The target was the Peptidase C39-like domain-containing protein from Mangrovicoccus.

Target sequence: MAFLLDPVPTMHDQRLSKRTAASFLPNIAIDPTCGRYALKALLKWHYFRATGITAEGVTLPSPGNPLKSLIGYDPETDFEHFGRLLKAPDYLPGDAEGYVERMRSNGPIIASGKGVGHAGSFVGHFILLVGGDAQAATPVLSYKDPLRGDALHEEGFATLGPKIGWICYARKTIGQSFALLGQAQGIANMAFT

Starting binder: DIMGYIREYKETLVDIAAVSHSRDPKKVIKVANKTKDFVQKMMREFRATSNLRHRAILSGMINNLKELFIELMVQYLALMQQ

Predicted structure:
């Protein structure tokens, strides 16, 4: 029985970003923006679930440090300041079922590790887990990769699971936080127009 | 006096950092209002100056502090609901 988040989170292609298109970075270097794209996709999904509307024009939380966009994110430290919205658990799920149940409970999962998704085997990268099938003969996880835009991908857990070193997902209270964000955005709009 | 704006910007960042984990809504809203007032002051200078370099500097500071003001307001509103 395959599981997919409903709706499936939307992923923007980091290769099409104006920041990534800047002439400063060679196309074979580690792209430091992948974590930002995975984070935005996760937050937009929760914003839509909480409000019924897209996050278009809404300023969603970001790491805030522009150098992290150039240097890369450290998954254990750079997501820590989102602790009111996001959780990075002490352990990883041990099997595909554990990942699927986490997604049922908390929505999409940001997953980080060397060679996850379409990065080279030794390249640290972020993807967004959006589904899976733990009951298949060969258990799989489904994900979106900032390096491949909005395409849905599938990978066997025996291959993908060992590559994942860190995960992060939204706390169940994120809907309340996004209601407050909407109020704060309204106050800011009134103050700065 | 762009250097004065940069100095006040740095001071504002220090004030924001000092309340980033505060559970006292009075402290949070005080810094938020000070941040709002300073952003509005910079927006007036941005509109008034013809110096392109100053406009670029002000724009960056304005945009960053607008985002931090939103975060302060989320923090404040959360504390008021608890």
């Amino acid at each position: 029985m395959a599981f997919l988040l409903d709706p499936v989170p939307t992923m923007h292609d980091q290769r099409l970003s104006k920041r990534t298109a800047a002439s400063f970075l060679p196309n074979i270097a580690i792209d430091p923006t992948c974590g930002r794209y995975a984070l935005k996709a996760l937050l937009k999904w929760h914003y839509f679930r909480a409000t019924g509307i897209t996050a278009e024009g809404v300023t969603l939380p970001s790491p805030g440090n522009p150098l992290k966009s150039l240097i890369g994110y450290d998954p254990e430290t750079d997501f820590e300041h989102f602790g009111r919205l996001l959780k990075a658990p002490d352990y990883l799920p041990g099997d595909a079922e554990g990942y699927v149940e986490r997604m049922r409970s908390n929505g999409p999962i940001i997953a980080s590790g060397k060679g996850v998704g379409h990065a080279g085997s030794f390249v640290g990268h972020f993807i967004l887990l959006v589904g899976g099938d733990a009951q298949a003969a060969t258990p799989v996880l489904s994900y979106k990769d900032p390096l491949r835009g909005d395409a849905l991908h599938e990978e066997g857990f025996a291959t993908l699971g060992p590559k994942i070193g860190w995960i992060c997902y939204a706390r169940k209270t994120i809907g309340q936080s996004f209601a407050l964000l909407g109020q704060a955005q309204g106050i800011a709009n009134m103050a700065f127009t | 006096d762009i250097m004065g704006y940069i100095r006040e910007y740095k001071e504002t960042l220090v004030d924001i950092a000092a309340v980033s984990h505060s559970r006292d809504p009075k402290k949070v809203i005080k810094v938020a209002n000070k941040t709002k007032d300073f952003v509005q002051k910079m927006m007036r200078e941005f509109r008034a100056t013809s110096n392109l370099r100053h406009r670029a500097i002000l724009s960056g500071m304005i945009n960053n502090l607008k985002e931090l003001f939103i975060e302060l307001m989320v923090q404040y509103l959360a504390l008021m609901q608890q």

All structures and changes in binding described here came from prediction, not experiment.

The first step was E71R, on the binder's third helix, where the glutamate had no steady contact with the target. It was predicted to boost binding greatly and became the template. The arginine lay against target H81, and binder E67 gained a hydrogen bond to target T59. The longer side chain probably helped by reaching a loop the glutamate had left unused.

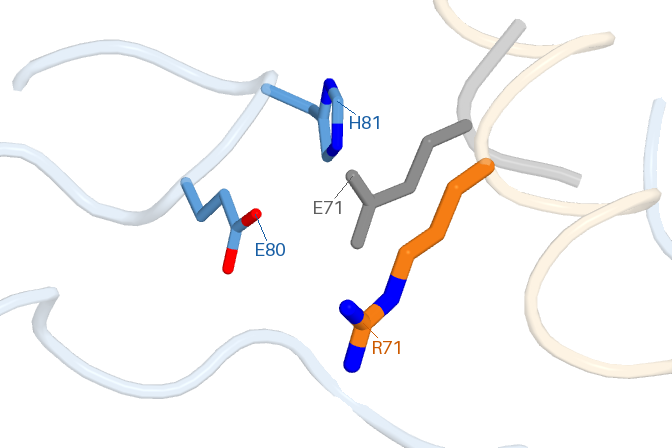
E71R near target E80 and H81, with the old side chain gray, the new one orange and target residues blue. Only one of the repeated predictions is pictured each time, with dashes for its possible hydrogen bonds; the text goes by what most predictions agree on, which may be fewer bonds.

Next came V39S+E67D+F69L+L77F. Binder V39, on the second helix, had touched target F192; E67 had bonded to target T59; F69 had covered target I187, A188 and F192; and L77 had met target Q183 and A184. The modelled interaction got much weaker, with no reliable placement of the binder. Reshaping three hydrophobic contacts may have spoiled the fit, though no one substitution could be blamed.

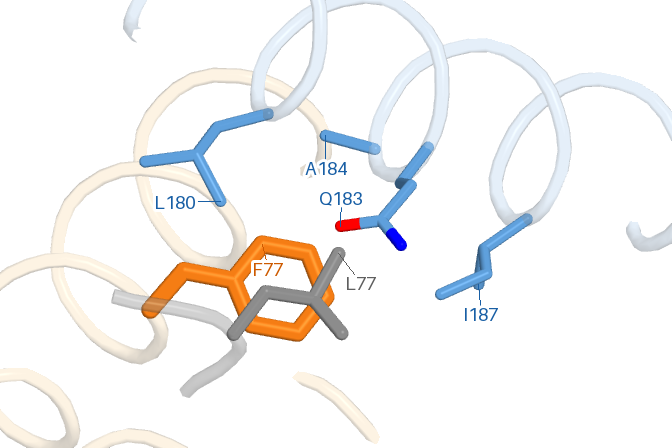
L77F beside target L180, Q183, A184 and I187.

In V39T+Q40Y+V74A+L77K, binder V39 and L77 changed again, along with Q40, which had bonded to the backbone of target A191 and touched F192, and V74, which had rested on target F82, L180 and L181. Predicted binding fell sharply, and the pose was uncertain. A lost hydrogen bond, a smaller side chain and a charge on a nonpolar surface were all plausible costs.

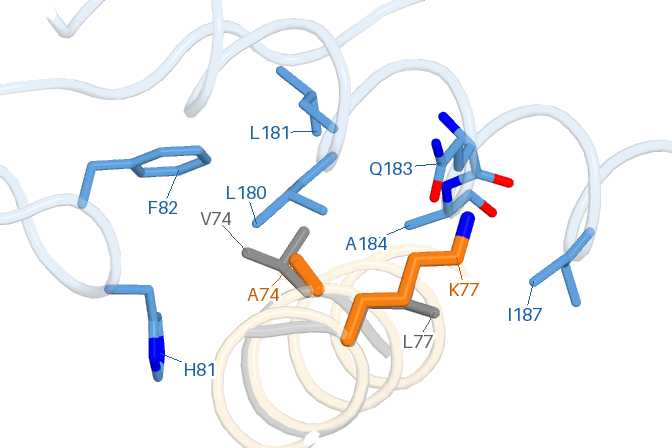
V74A and L77K overlaid on the template's pose, near target F82, L180, L181 and A184.

F69R replaced only the ring lying across target I187, A188 and F192. This was predicted to diminish binding severely, and no convincing complex emerged. That hydrophobic patch presumably suited a broad aromatic face far better than a flexible, charged chain.

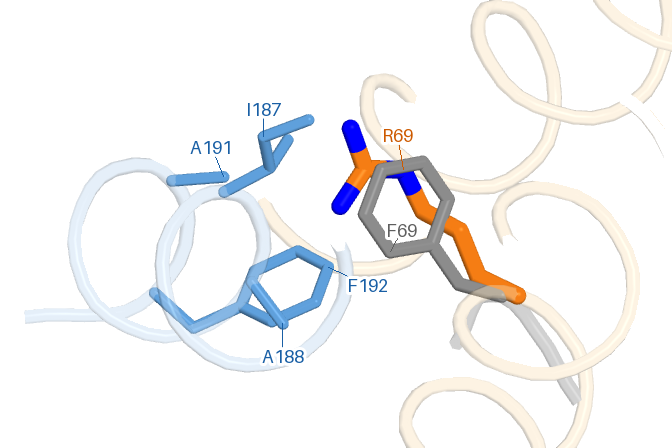
F69R overlaid on the template's pose, beside target I187, A188, A191 and F192.

The following step was V39A+M43Q+A78I+Q81M. Binder V39 and M43 had both touched target F192, A78 had grazed target L180, and Q81 had hydrogen-bonded to target Q176. The modelled interaction became far weaker. Binder A39 and Q43 still reached F192, I78 still only brushed L180, and M81 settled on L180 in place of the bond. Binder R47 gained a hydrogen bond to the backbone of target T193, but L77 lost hold of target Q183 and A184. Looser packing along the target helix may have outweighed the gains.

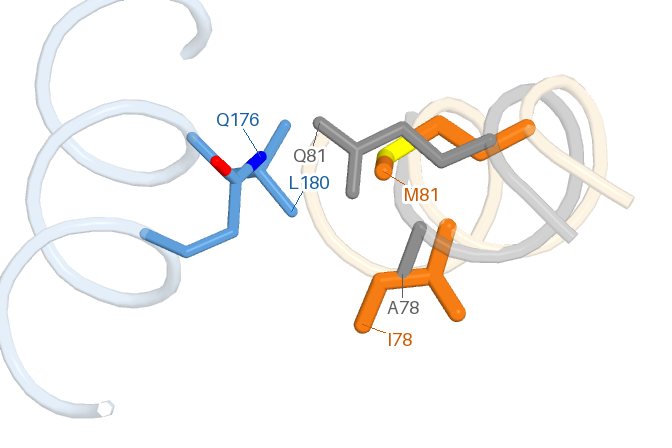
Q81M and A78I near target Q176 and L180.

Q81F changed just the binder glutamine bonded to target Q176. Predicted binding diminished. The phenylalanine found no steady partner, so it seemed to give up a polar contact for nothing.

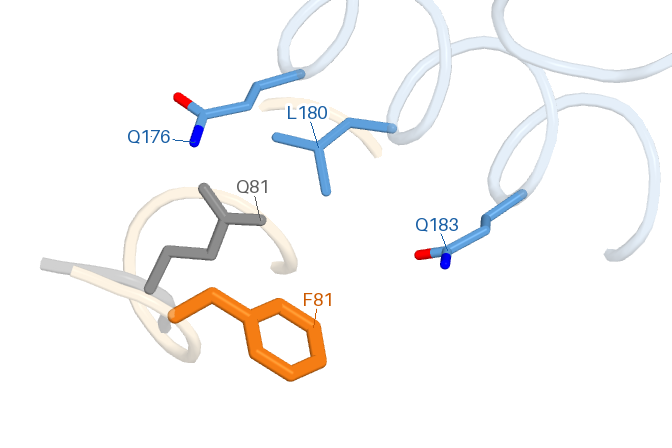
Q81F near target Q176, L180 and Q183.

K36E reversed a charge on the binder's second helix, where the lysine had leaned on target A191 and F192. The modelled interaction got weaker. The glutamate touched the same two residues, so the contacts did not explain the loss, although repulsion from the target's nearby C-terminus was conceivable.

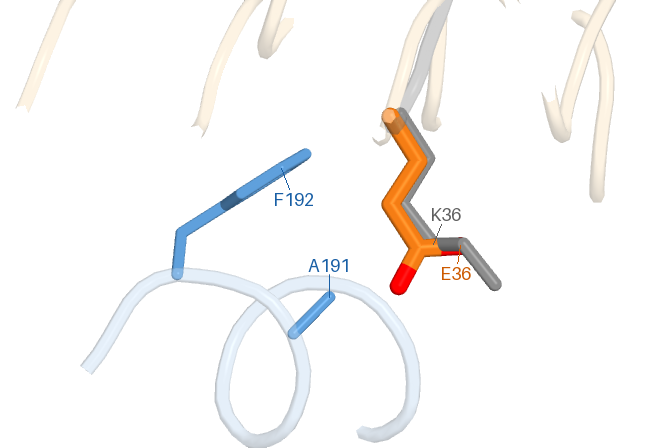
K36E beside target A191 and F192.

Then came M43F+R71Y+M73L+A78D, at binder positions that had touched target F192, H81, A184 and, faintly, L180, respectively. The combination was predicted to diminish binding greatly. The binder shifted: Y71 met target P61 and L85, L73 touched target A184 and I187, D78 formed a salt bridge with target R84 and packed against L180, and F43 had no steady contact. Binder E67 traded its bond to target T59 for a salt bridge with target K40 and a hydrogen bond to target S62, while binder I70 reached T59 and F69 slipped off target I187. The new polar contacts apparently could not compensate for the disturbed fit.

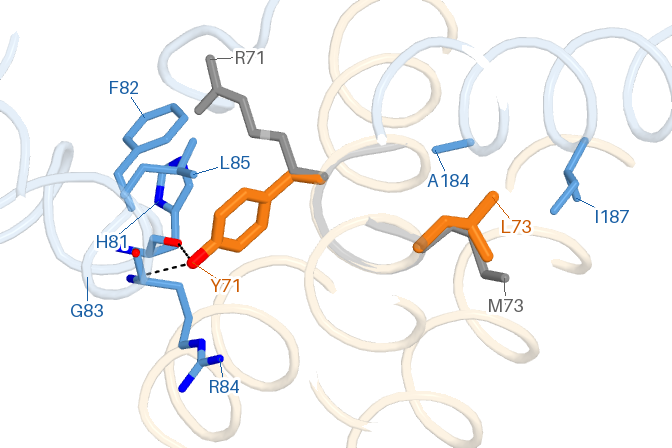
R71Y and M73L, with the old binder overlaid on the new pose, near target H81, L85, A184 and I187.

F69L by itself put a smaller hydrophobic residue where the ring had covered target I187, A188 and F192. Predicted binding dropped steeply, with no dependable pose. Hydrophobicity alone was evidently insufficient, suggesting that the ring's size and flatness mattered. This substitution could also have accounted for the second step's result.

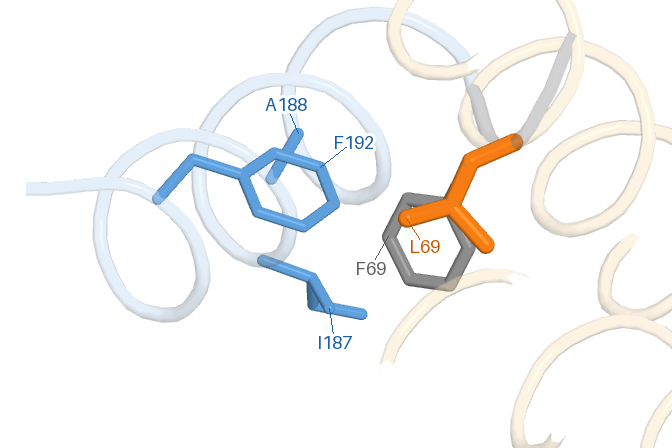
F69L overlaid on the template's pose, beside target I187, A188 and F192.

V39I+Q40K+I70V+L77E altered the binder's V39 and Q40, both against target F192, with Q40 also bonded to A191; I70, on target A188; and L77, on target Q183 and A184. The modelled interaction weakened greatly, and the binder could not be placed with confidence. Trimming I70 and charging position 77 might each have loosened the packing, but neither was tested alone.

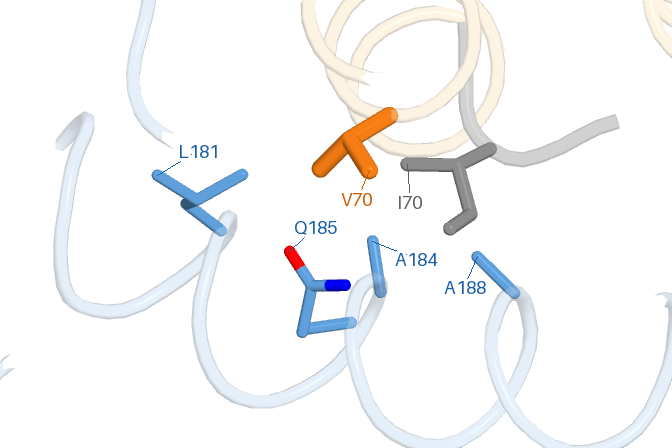
I70V near target L181, A184, Q185 and A188.

The next step, K36E+V39S+K66H+Q81A, changed three binder residues that had surrounded target F192, plus the glutamine bonded to target Q176. It was predicted to diminish binding heavily and gave no trustworthy pose. K36E had already been unfavorable alone, and the other substitutions probably added to its cost.

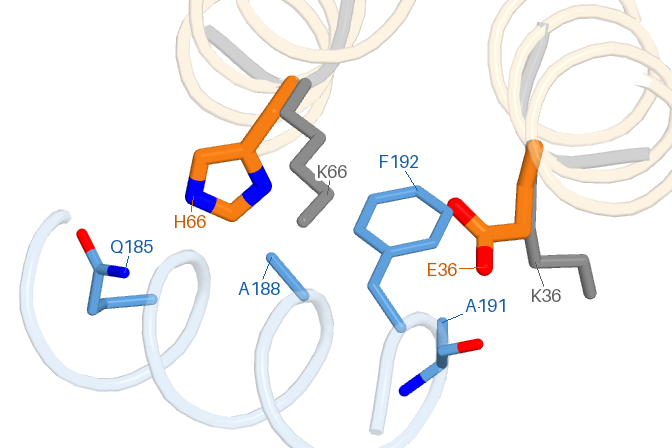
K36E and K66H overlaid on the template's pose, near target A188, A191 and F192.

E67L replaced the binder glutamate that had touched and hydrogen-bonded to target T59. Predicted binding was essentially unchanged, and the template was kept. The leucine only skimmed T59, which suggested that the bond contributed little and had not been the main benefit of E71R.

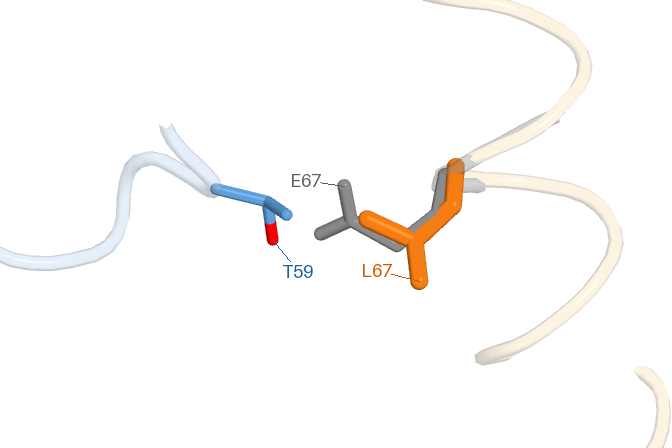
E67L beside target T59.

F69L+R71K+L77I+Q81R kept broadly similar chemistry at three of its four sites. Binder F69 had covered target I187, A188 and F192, R71 had met target H81, L77 had touched target Q183 and A184, and Q81 had bonded to target Q176. The modelled interaction got far weaker, leaving the pose unresolved. Since F69L had done as much alone, little could be inferred about the others.

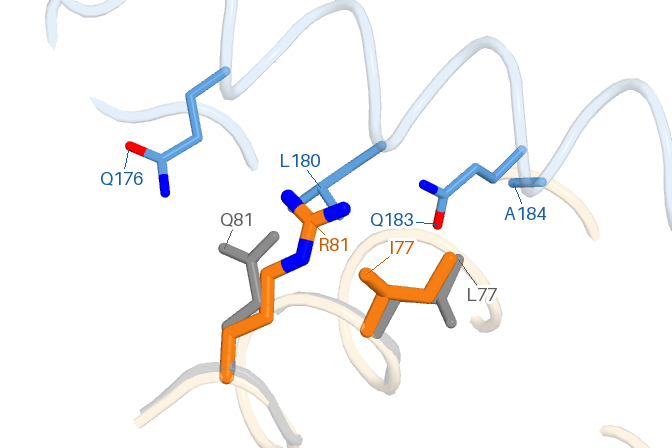
L77I and Q81R overlaid on the template's pose, near target Q176, L180, Q183 and A184.

K66E+F69I+I70V+Q81L changed three neighboring binder residues that had together covered target I187, A188 and F192, along with the partner of target Q176. A large loss of binding was predicted, again without a credible pose. Removing the ring at binder position 69 was the likeliest cause, though isoleucine was never tried there alone.

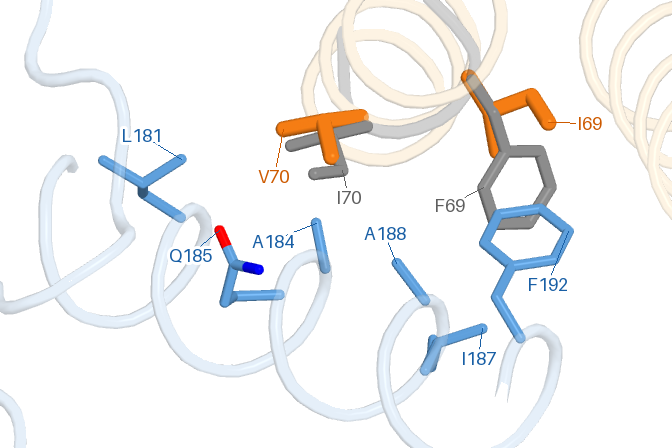
I70V and F69I overlaid on the template's pose, near target A184, I187, A188 and F192.

E8R+D15E+S20K+M43F changed three residues on the binder's first helix, none in steady contact with the target, and M43, which had touched target F192. This was predicted to boost binding, and it became the template. Binder K20 lay against target E80 and formed a salt bridge with it, while R8, E15 and F43 made no lasting contacts. The new charge pair was the most plausible explanation, though S20K was not isolated.

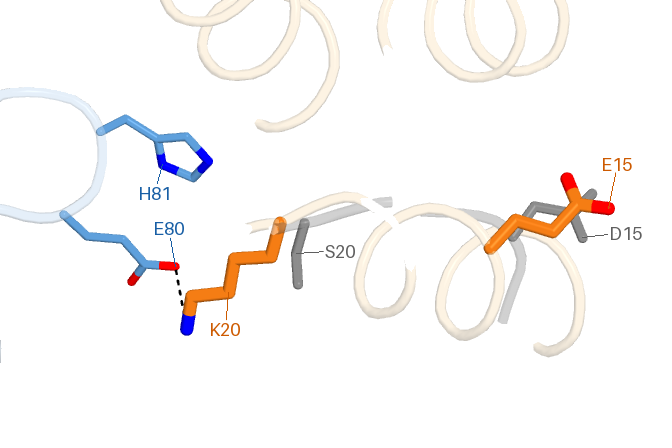
S20K and D15E, with target E80 and H81.

The best design therefore carried E8R+D15E+S20K+M43F+E71R and was predicted to bind far better than the start, with a confidently modelled interface. In it, binder R71 touched target H81 and F82 and bonded to the backbone of target T59, binder Q75 also met H81, and binder Q81 rested on target L180.

Final binder: DIMGYIRRYKETLVEIAAVKHSRDPKKVIKVANKTKDFVQKMFREFRATSNLRHRAILSGMINNLKELFIRLMVQYLALMQQ

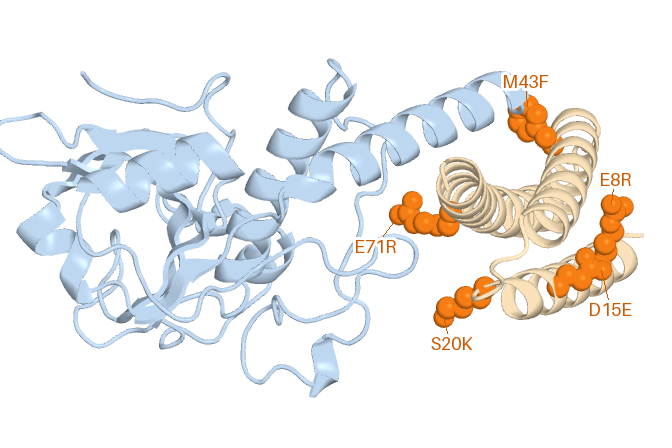
The final complex, with the target pale blue, the binder pale orange and side chains differing from the start as orange spheres.

Overall, the predictions favored a binder that covered the target's C-terminal helix and F192 while reaching the loop at target E80 and H81. The clearest preferences on the binder were phenylalanine at 69, over target I187, A188 and F192, and arginine at 71, against target H81. Lysine at binder position 20, opposite target E80, was a likely asset. The binder's nonpolar V39, I70, M73, V74 and L77, together with Q40 and K66, completed the main contact surface, although they were changed only in groups. Binder position 67 tolerated leucine, and position 43 did not need to touch the target. The predictions argued against leucine or arginine at binder position 69, glutamate at 36, phenylalanine in place of glutamine at 81, and changing several core contacts at once.